# Editing a minibinder against a Corynebacterium flavin reductase family protein

Target sequence: MTSLQAGIENRRAFSVVPTPLVVAAALVDGQPAGMMIGSFVTHSLTPGLVSISVQRNSSSWPKLRDAGQIGISLISEKLRTIIPEFYRPSHERFTAVEWSAQGSGVILDDSPMAMVTEVISEIDAGDHLLVMLQITELNTLEDDEPGNQPIVFQQSIFRSMNA

Starting binder, 64 residues: MRRRLSRARRRAFSRAYREEAFRDFLSAFRRNLEGDGDGDFDFLDKLPLTPEGPRRFFEQLYRR

Here is the predicted structure of the unmutated complex.
Amino acid sequence: MTSLQAGIENRRAFSVVPTPLVVAAALVDGQPAGMMIGSFVTHSLTPGLVSISVQRNSSSWPKLRDAGQIGISLISEKLRTIIPEFYRPSHERFTAVEWSAQGSGVILDDSPMAMVTEVISEIDAGDHLLVMLQITELNTLEDDEPGNQPIVFQQSIFRSMNA
Amino acid sequence: MRRRLSRARRRAFSRAYREEAFRDFLSAFRRNLEGDGDGDFDFLDKLPLTPEGPRRFFEQLYRR
């Protein structure tokens, strides 16, 4: 079994595991840059620590890491239509979404939970890096509108929690 | 009651824009199959390897 074939089999097997969706983003040379990530996990409450897992061959991650502060925005139903933008070339991803900067951290204006973070550590995780991030700013919407319900990625489907 | 969308967001709903976005998506998908993919597109490995798979996946992003 080839390494590529084994990776495909694991990804299929893991697909039943639901994940949230976030966009990690920062200003790079004065312009927003970012990527969509399904491996967001909360860890510590005090201090506020979260993690993401990024592929080692990500073209965006080195730029985000070097920016200093990184925005993390939860993707909800209101933001569903921007998901396709993150399959576009990096310079096109933020043309159809409303965003704000806090320091170098870029957050999406309509996100029900957005944060500004700083990298604490990167840990080898095979073909990925596990990135520990400390929260420096937290912005939440306490509105329970259906548009604020998170999207869950599972079995290659961006599922609605509204049902 | 729908809020007015930004000009950029309204452009993103046009059919012409969607077809352009699909071409970019399909290009990224093909590079991933060839082992030359960008890790920014982590979800591409989960798509069915049928001729219809990439289009079907992409179109779900615009449904409801």
């Amino acid at each position: 079994m080839t390494s590529l074939q084994a990776g495909i089999e694991n990804r299929r097997a893991f697909s039943v595991v639901p994940t949230p969706l976030v966009v990690a983003a920062a200003l790079v040379d004065g312009q927003p840059a970012g990527m969509m990530i399904g491996s967001f996990v909360t860890h510590s409450l005090t201090p506020g620590l979260v993690s993401i897992s990024v592929q080692r061959n990500s073209s965006s991650w080195p730029k985000l890491r070097d920016a200093g502060q990184i925005g993390i925005s939860l993707i909800s139903e209101k933001l569903r239509t921007i998901i396709p933008e993150f399959y576009r070339p990096s310079h096109e991803r933020f043309t159809a979404v409303e965003w704000s900067a806090q320091g170098s951290g870029v957050i999406l204006d309509d996100s029900p939970m957005a944060m500004v973070t700083e990298v604490i550590s990167e840990i080898d995780a095979g073909d990925h890096l596990l990135v520990m991030l400390q929260i420096t700013e937290l912005n939440t919407l306490e509105d329970d509108e259906p548009g604020n319900q998170p999207i869950v990625f599972q079995q290659s489907i961006f599922r609605s929690m509204n049902a | 009651m729908r809020r007015r969308l930004s000009r950029a967001r309204r452009r993103a709903f046009s059919r012409a824009y969607r077809e352009e976005a699909f071409r970019d998506f399909l290009s990224a998908f093909r590079r991933n199959l060839e082992g030359d993919g960008d890790g920014d597109f982590d979800f591409l490995d989960k798509l069915p390897l049928t001729p219809e798979g990439p289009r079907r996946f992409f179109e779900q992003l615009y449904r409801r």

The site on this flavin reductase family protein included a helix and adjoining loop (Thr81 to Pro89), a hydrophobic patch (Leu21, Met36, Phe153, Phe158) and a polar stretch (Gln55 to Ser60). The binder met it with three helices and a long loop. All structures and binding effects described here were computed, and remain predictions however plausible they seem.

## Step 1: Asp42Asn and Leu61Lys

Predicted affinity fell, and the start remained the running best. Binder Asp42 had formed a salt bridge with target Arg11, while Leu61 lay against target Ile83, Pro84 and Phe158. The variant could not be placed reliably; removing the acid or putting charge among hydrophobic residues could each explain the decline.

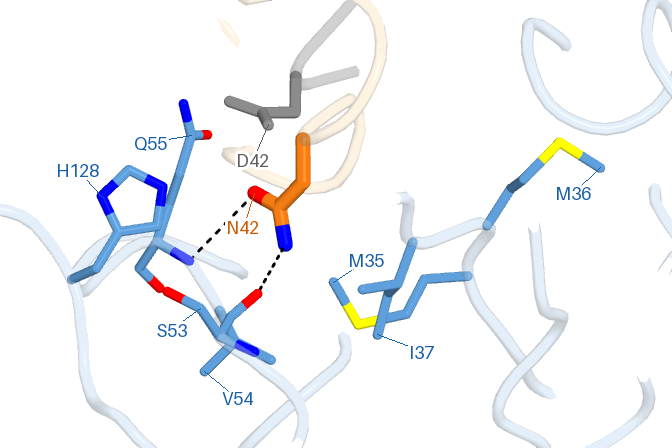
Asp42Asn near target Gln55 and His128, with the old side chain gray, the new one orange and target residues blue. Only one of the repeated predictions is pictured each time, with dashes for its possible hydrogen bonds; a bond that most other predictions lack is treated as absent in the text.

## Step 2: Asp24His

This edit was predicted to be neutral and was not kept. Histidine traded the salt bridge to target Arg88 for a hydrogen bond and still rested against Arg88 and Pro89, apparently an even exchange.

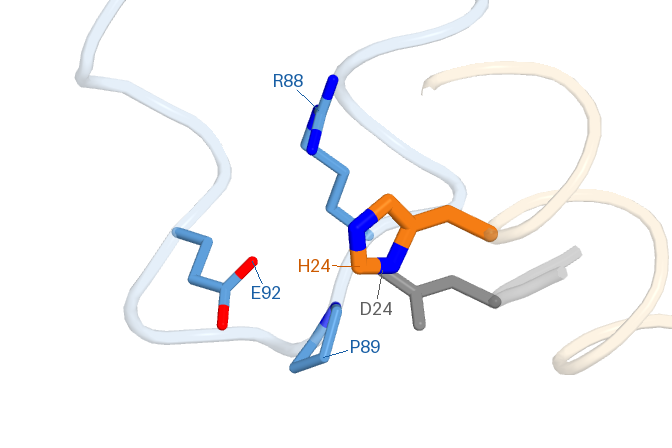
Asp24His beside target Arg88, Pro89 and Glu92.

## Step 3: Ala12Arg and Leu61Phe

The pair ranked better and became the running best. Where alanine had only grazed the surface, binder Arg12 hydrogen-bonded to target Thr81 and the Ala96 backbone, and lay along Ile82 and Glu85. Phe61 kept leucine's hydrophobic partners and added target Tyr87. Either larger side chain may have helped.

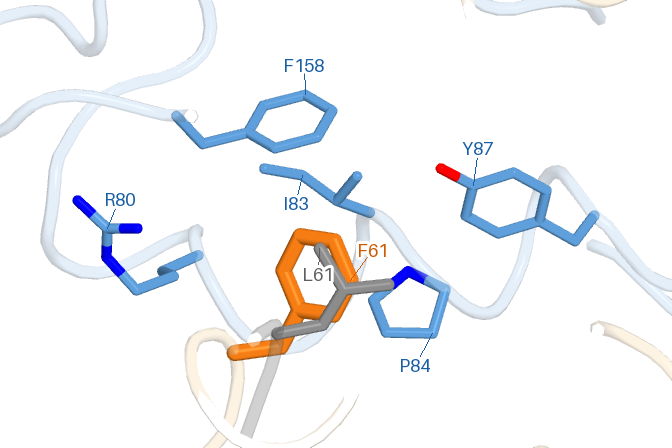
Leu61Phe among target Ile83, Pro84, Tyr87 and Phe158.

## Step 4: Tyr17Gln and Pro48His

This variant was less likely to bind, by the model, and was dropped. Binder Tyr17 had hydrogen-bonded to and leaned against target Glu85 and Arg88. Glutamine held neither, and the binder shifted. Position 48 made no lasting contact either way, so the lost tyrosine was the likelier cause.

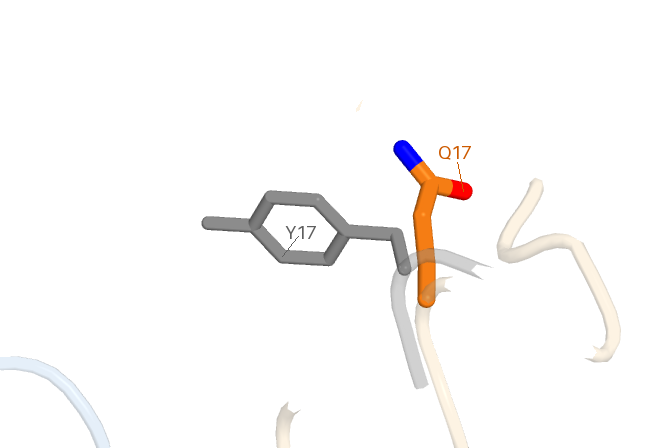
Tyr17Gln, with the old binder laid onto the new pose and no target residue close enough to draw.

## Step 5: Leu47Phe

The edit was predicted to be deleterious and was discarded. Both side chains merely brushed target Ser156, which did not explain the result, although binder Asp40 lost its hydrogen bonds to target Ser59.

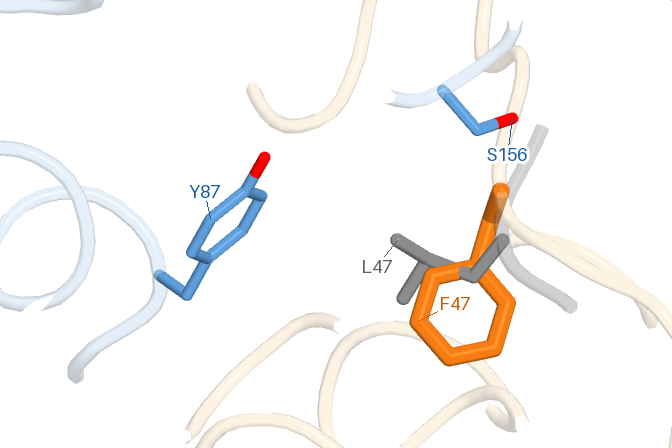
Leu47Phe near target Tyr87 and Ser156.

## Step 6: Ala8Glu, Glu20Tyr and Phe41Leu

Predicted affinity fell sharply, and none was kept. Binder Ala8 had sat against target Glu98, where another acid could be repelled. Glu20 had paired with target Arg88, and Phe41 had touched target Met36 and Tyr87. With the binding mode uncertain, no single edit could be blamed.

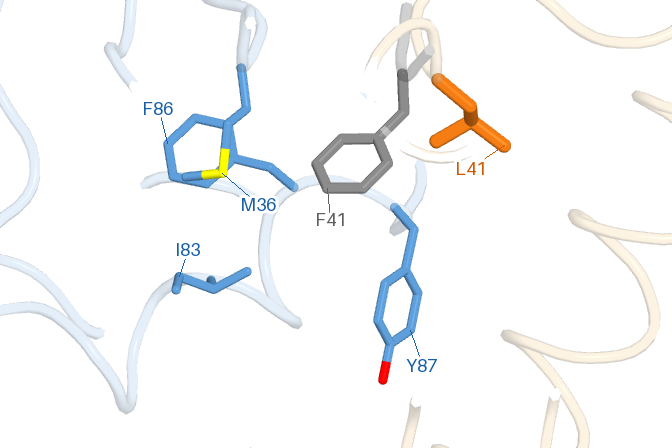
Phe41Leu near target Met36, Ile83, Phe86 and Tyr87.

## Step 7: Tyr62Ala

This lone edit ranked far worse and was rejected. The binder's tyrosine had covered target Thr81 and Pro84, and no dependable pose emerged without it. Aromatic rings stack well on proline, and a methyl group probably could not replace that surface.

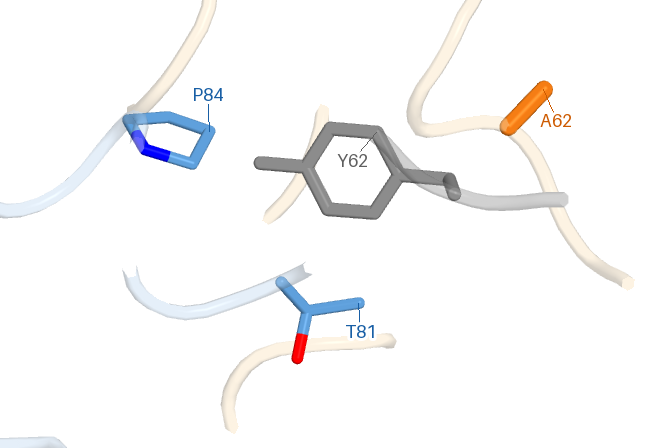
Tyr62Ala by target Thr81 and Pro84, with the variant laid onto the earlier pose.

## Step 8: Arg9Met and Asp38Ser

These edits were expected to reduce affinity and were set aside. Binder Arg9 had no persistent partner, whereas Asp38 had a salt bridge to target Arg93 and backbone hydrogen bonds to Ser59. The new pose was uncertain, but losing that charge pair was a plausible cost.

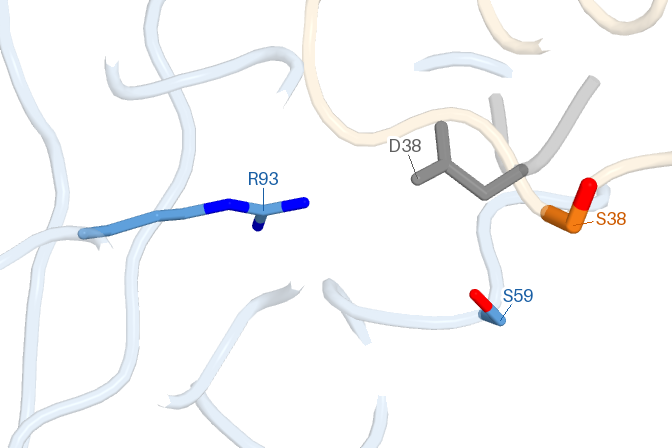
Asp38Ser beside target Ser59 and Arg93.

## Step 9: Arg3Ile and Phe57Pro

The variant was far less likely to bind, by the model, and was abandoned without a clear pose. Isoleucine removed a like charge near target Lys78, seemingly harmless. Proline, however, removed a ring touching target Phe158 and may have distorted the binder's third helix.

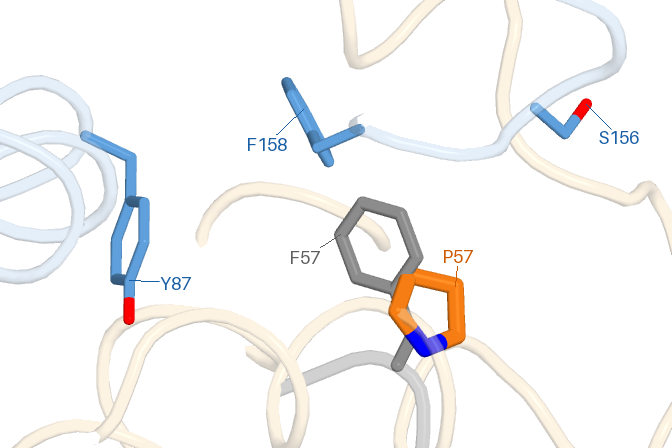
Phe57Pro near target Tyr87, Ser156 and Phe158.

## Step 10: Arg12Asp, Phe25Glu and Asp45Glu

The trio was predicted to be strongly deleterious and was not retained. It put an acid where binder Arg12 had lain against target Glu85, charged the position touching target Tyr87, and lengthened the salt-bridge partner of target Arg11. No trustworthy pose was available to separate these effects.

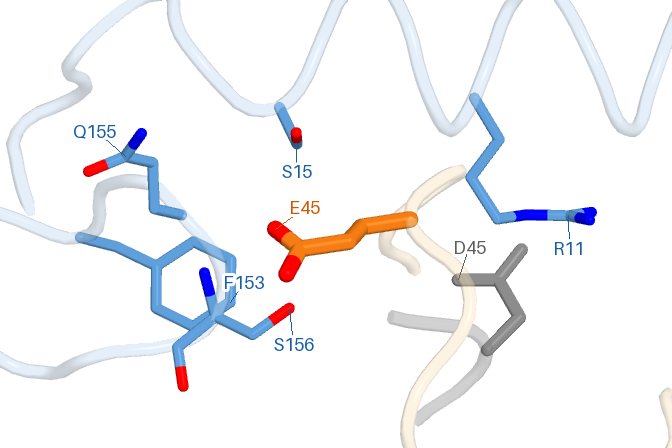
Asp45Glu near target Arg11 and Phe153, with the variant laid onto the earlier pose.

## Step 11: Arg11Gly

Predicted affinity dropped, so the arginine stayed. Binder Arg11 had hydrogen-bonded to the backbone of target Thr95. Glycine lost that bond and may have loosened the first helix, since binder Ala8 also left target Val97 and Glu98.

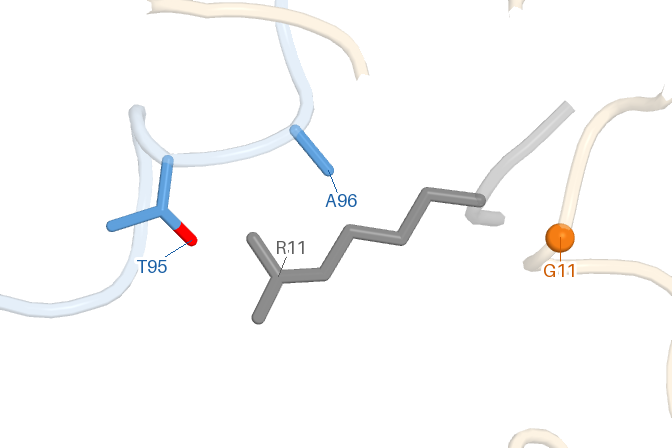
Binder Arg11Gly beside target Thr95 and Ala96.

## Step 12: Tyr17Lys and Asp42Thr

The pair ranked far worse and was discarded. It removed the binder's ring against target Glu85 and Arg88, and the carboxylate hydrogen-bonded to target Gln55 and His128. The variant's placement was unclear, though lysine might have been repelled by Arg88.

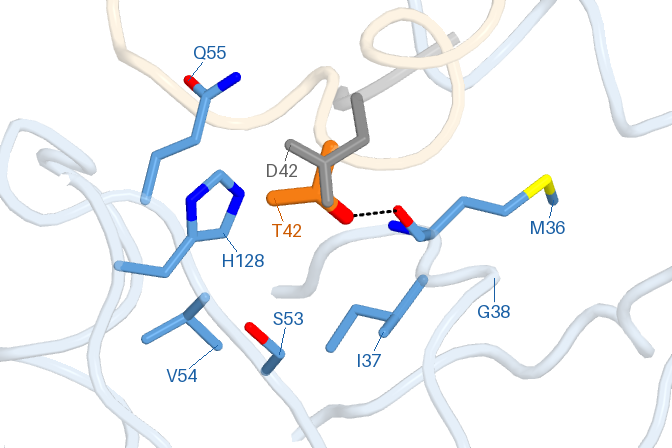
Asp42Thr near target Met36, Gln55 and His128.

## Step 13: Phe13Arg and Asp24His

Predicted affinity rose, giving a new running best. Binder Arg13 lay against target Thr81, as phenylalanine had. His24 hydrogen-bonded to target Arg88 and removed a like charge near Glu92. Asp24His alone had been neutral in an earlier background, so Arg13 or the combination may have been responsible.

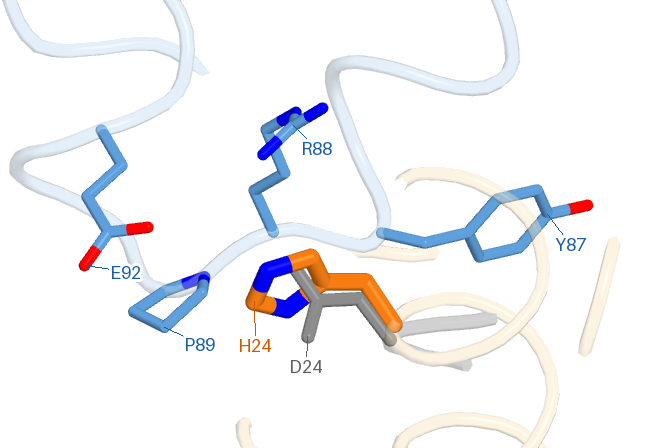
Asp24His near target Tyr87, Arg88, Pro89 and Glu92.

## Step 14: Phe43Leu

This edit was expected to enhance affinity and was carried forward. Leucine kept the contacts with target Phe153 and Phe158 while exchanging Met36 for Leu21. A smaller, branched side chain perhaps fitted this hydrophobic patch more comfortably than a ring.

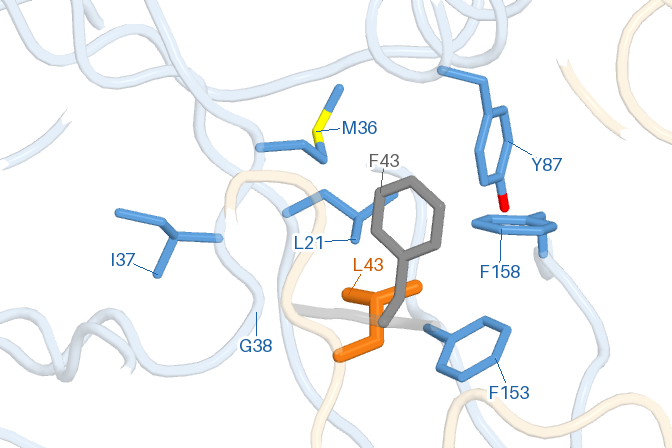
Phe43Leu among target Leu21, Met36, Phe153 and Phe158.

## Step 15: His24Phe and Gln60Ser

The variant ranked worse and was dropped. Binder Phe24 still touched target Arg88 and Pro89 but lost the hydrogen bond. Ser60 no longer reached the backbone of target Ser156 and Phe158, as glutamine had. Either polar loss could have mattered.

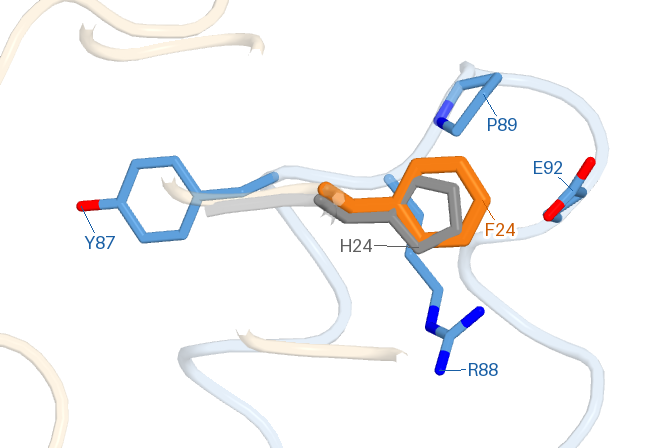
His24Phe beside target Arg88 and Pro89.

## Step 16: Arg9Glu, Phe41Leu and Arg56Ala

Together these were predicted to be beneficial and became the running best. Of phenylalanine's target partners, Met36, Ile83, Phe86 and Tyr87, binder Leu41 kept only Tyr87. Elsewhere, binder Phe29 reached Tyr87 and Leu44 reached target Leu21. Positions 9 and 56 made little or no contact, leaving the gain's source unclear. Phe41Leu had also appeared in step 6, showing that a group's outcome need not apply to each member.

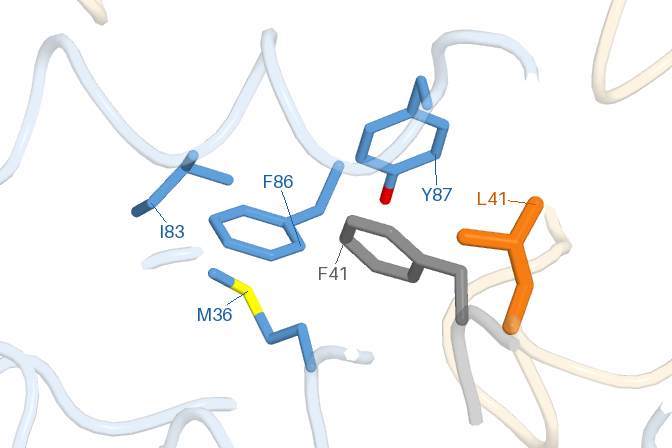
Phe41Leu by target Met36, Ile83, Phe86 and Tyr87.

## Step 17: Arg7Pro and Lys46Leu

Predicted affinity held about level, and neither edit was kept. Binder position 7 stayed clear of the target. Leu46 settled against target Arg11, which lysine had only skimmed, but any benefit may have been offset as binder Phe29 left target Tyr87.

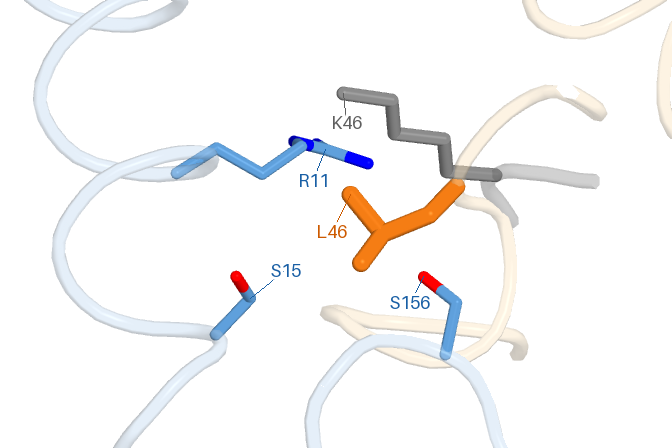
Lys46Leu near target Arg11, Ser15 and Ser156.

## Step 18: Phe58Arg and Phe61Leu

This pair was expected to reduce affinity and was rejected. Binder Arg58 lost the ring's contact with target Pro84. Leu61 retained target Ile83, Pro84 and Phe158 but not Arg80. Thinner aromatic cover over this helix was a plausible cause.

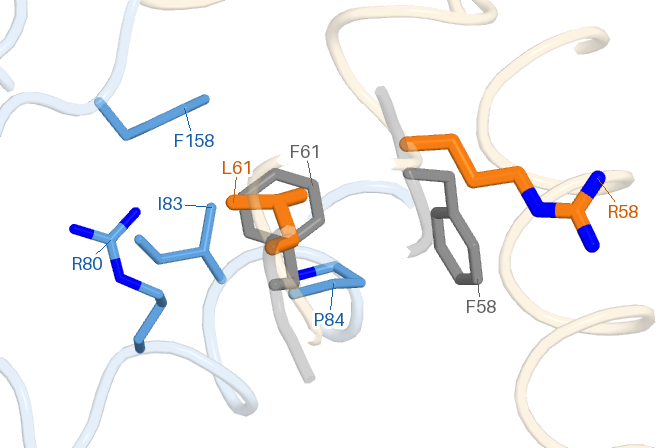
Phe61Leu and Phe58Arg near target Arg80, Ile83, Pro84 and Phe158.

## The final design

The overall best came from step 16 and ranked far better than the start, with a confidently modelled interface. It carried Arg9Glu, Ala12Arg, Phe13Arg, Asp24His, Phe41Leu, Phe43Leu, Arg56Ala and Leu61Phe.

Final sequence: MRRRLSRAERRRRSRAYREEAFRHFLSAFRRNLEGDGDGDLDLLDKLPLTPEGPRAFFEQFYRR

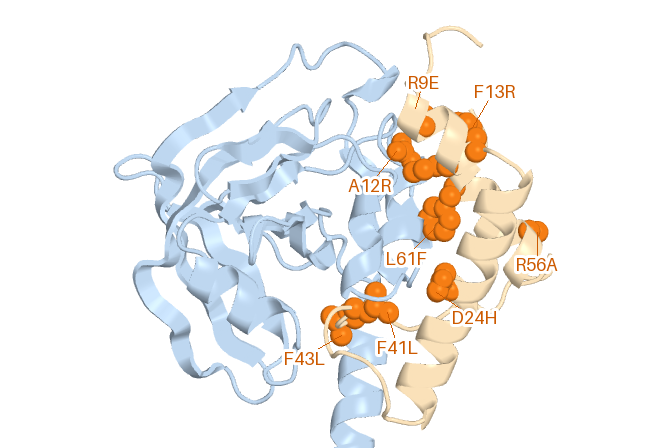
The final complex, with the target pale blue, the binder pale orange and side chains differing from the start as orange spheres.

## What the target wants from a binder

The predictions favored aromatic binder residues at 57, 58, 61 and 62, covering target Pro84 and Phe158, with Tyr62 the best supported. Target Tyr87 drew hydrophobic side chains at 25, 29 and 41. Leucine was preferred to phenylalanine at 43, although Leu44 was the residue touching the hydrophobic patch in the final model.

Among polar contacts, the predictions favored binder Arg11 and Arg12 reaching the backbone of target Thr95 and Ala96, and Tyr17 against target Glu85 and Arg88. Binder aspartates at 38 and 40 paired with target Arg93, Asp42 met target Gln55 and His128, and Asp45 met target Arg11.

Stripping the side chain from binder position 11 or 62, or placing phenylalanine at 47, was disfavored. Evidence from combined edits also argued, less firmly, against replacing Tyr17, neutralizing Asp38 or Asp42, charging the hydrophobic contacts, or putting proline at 57.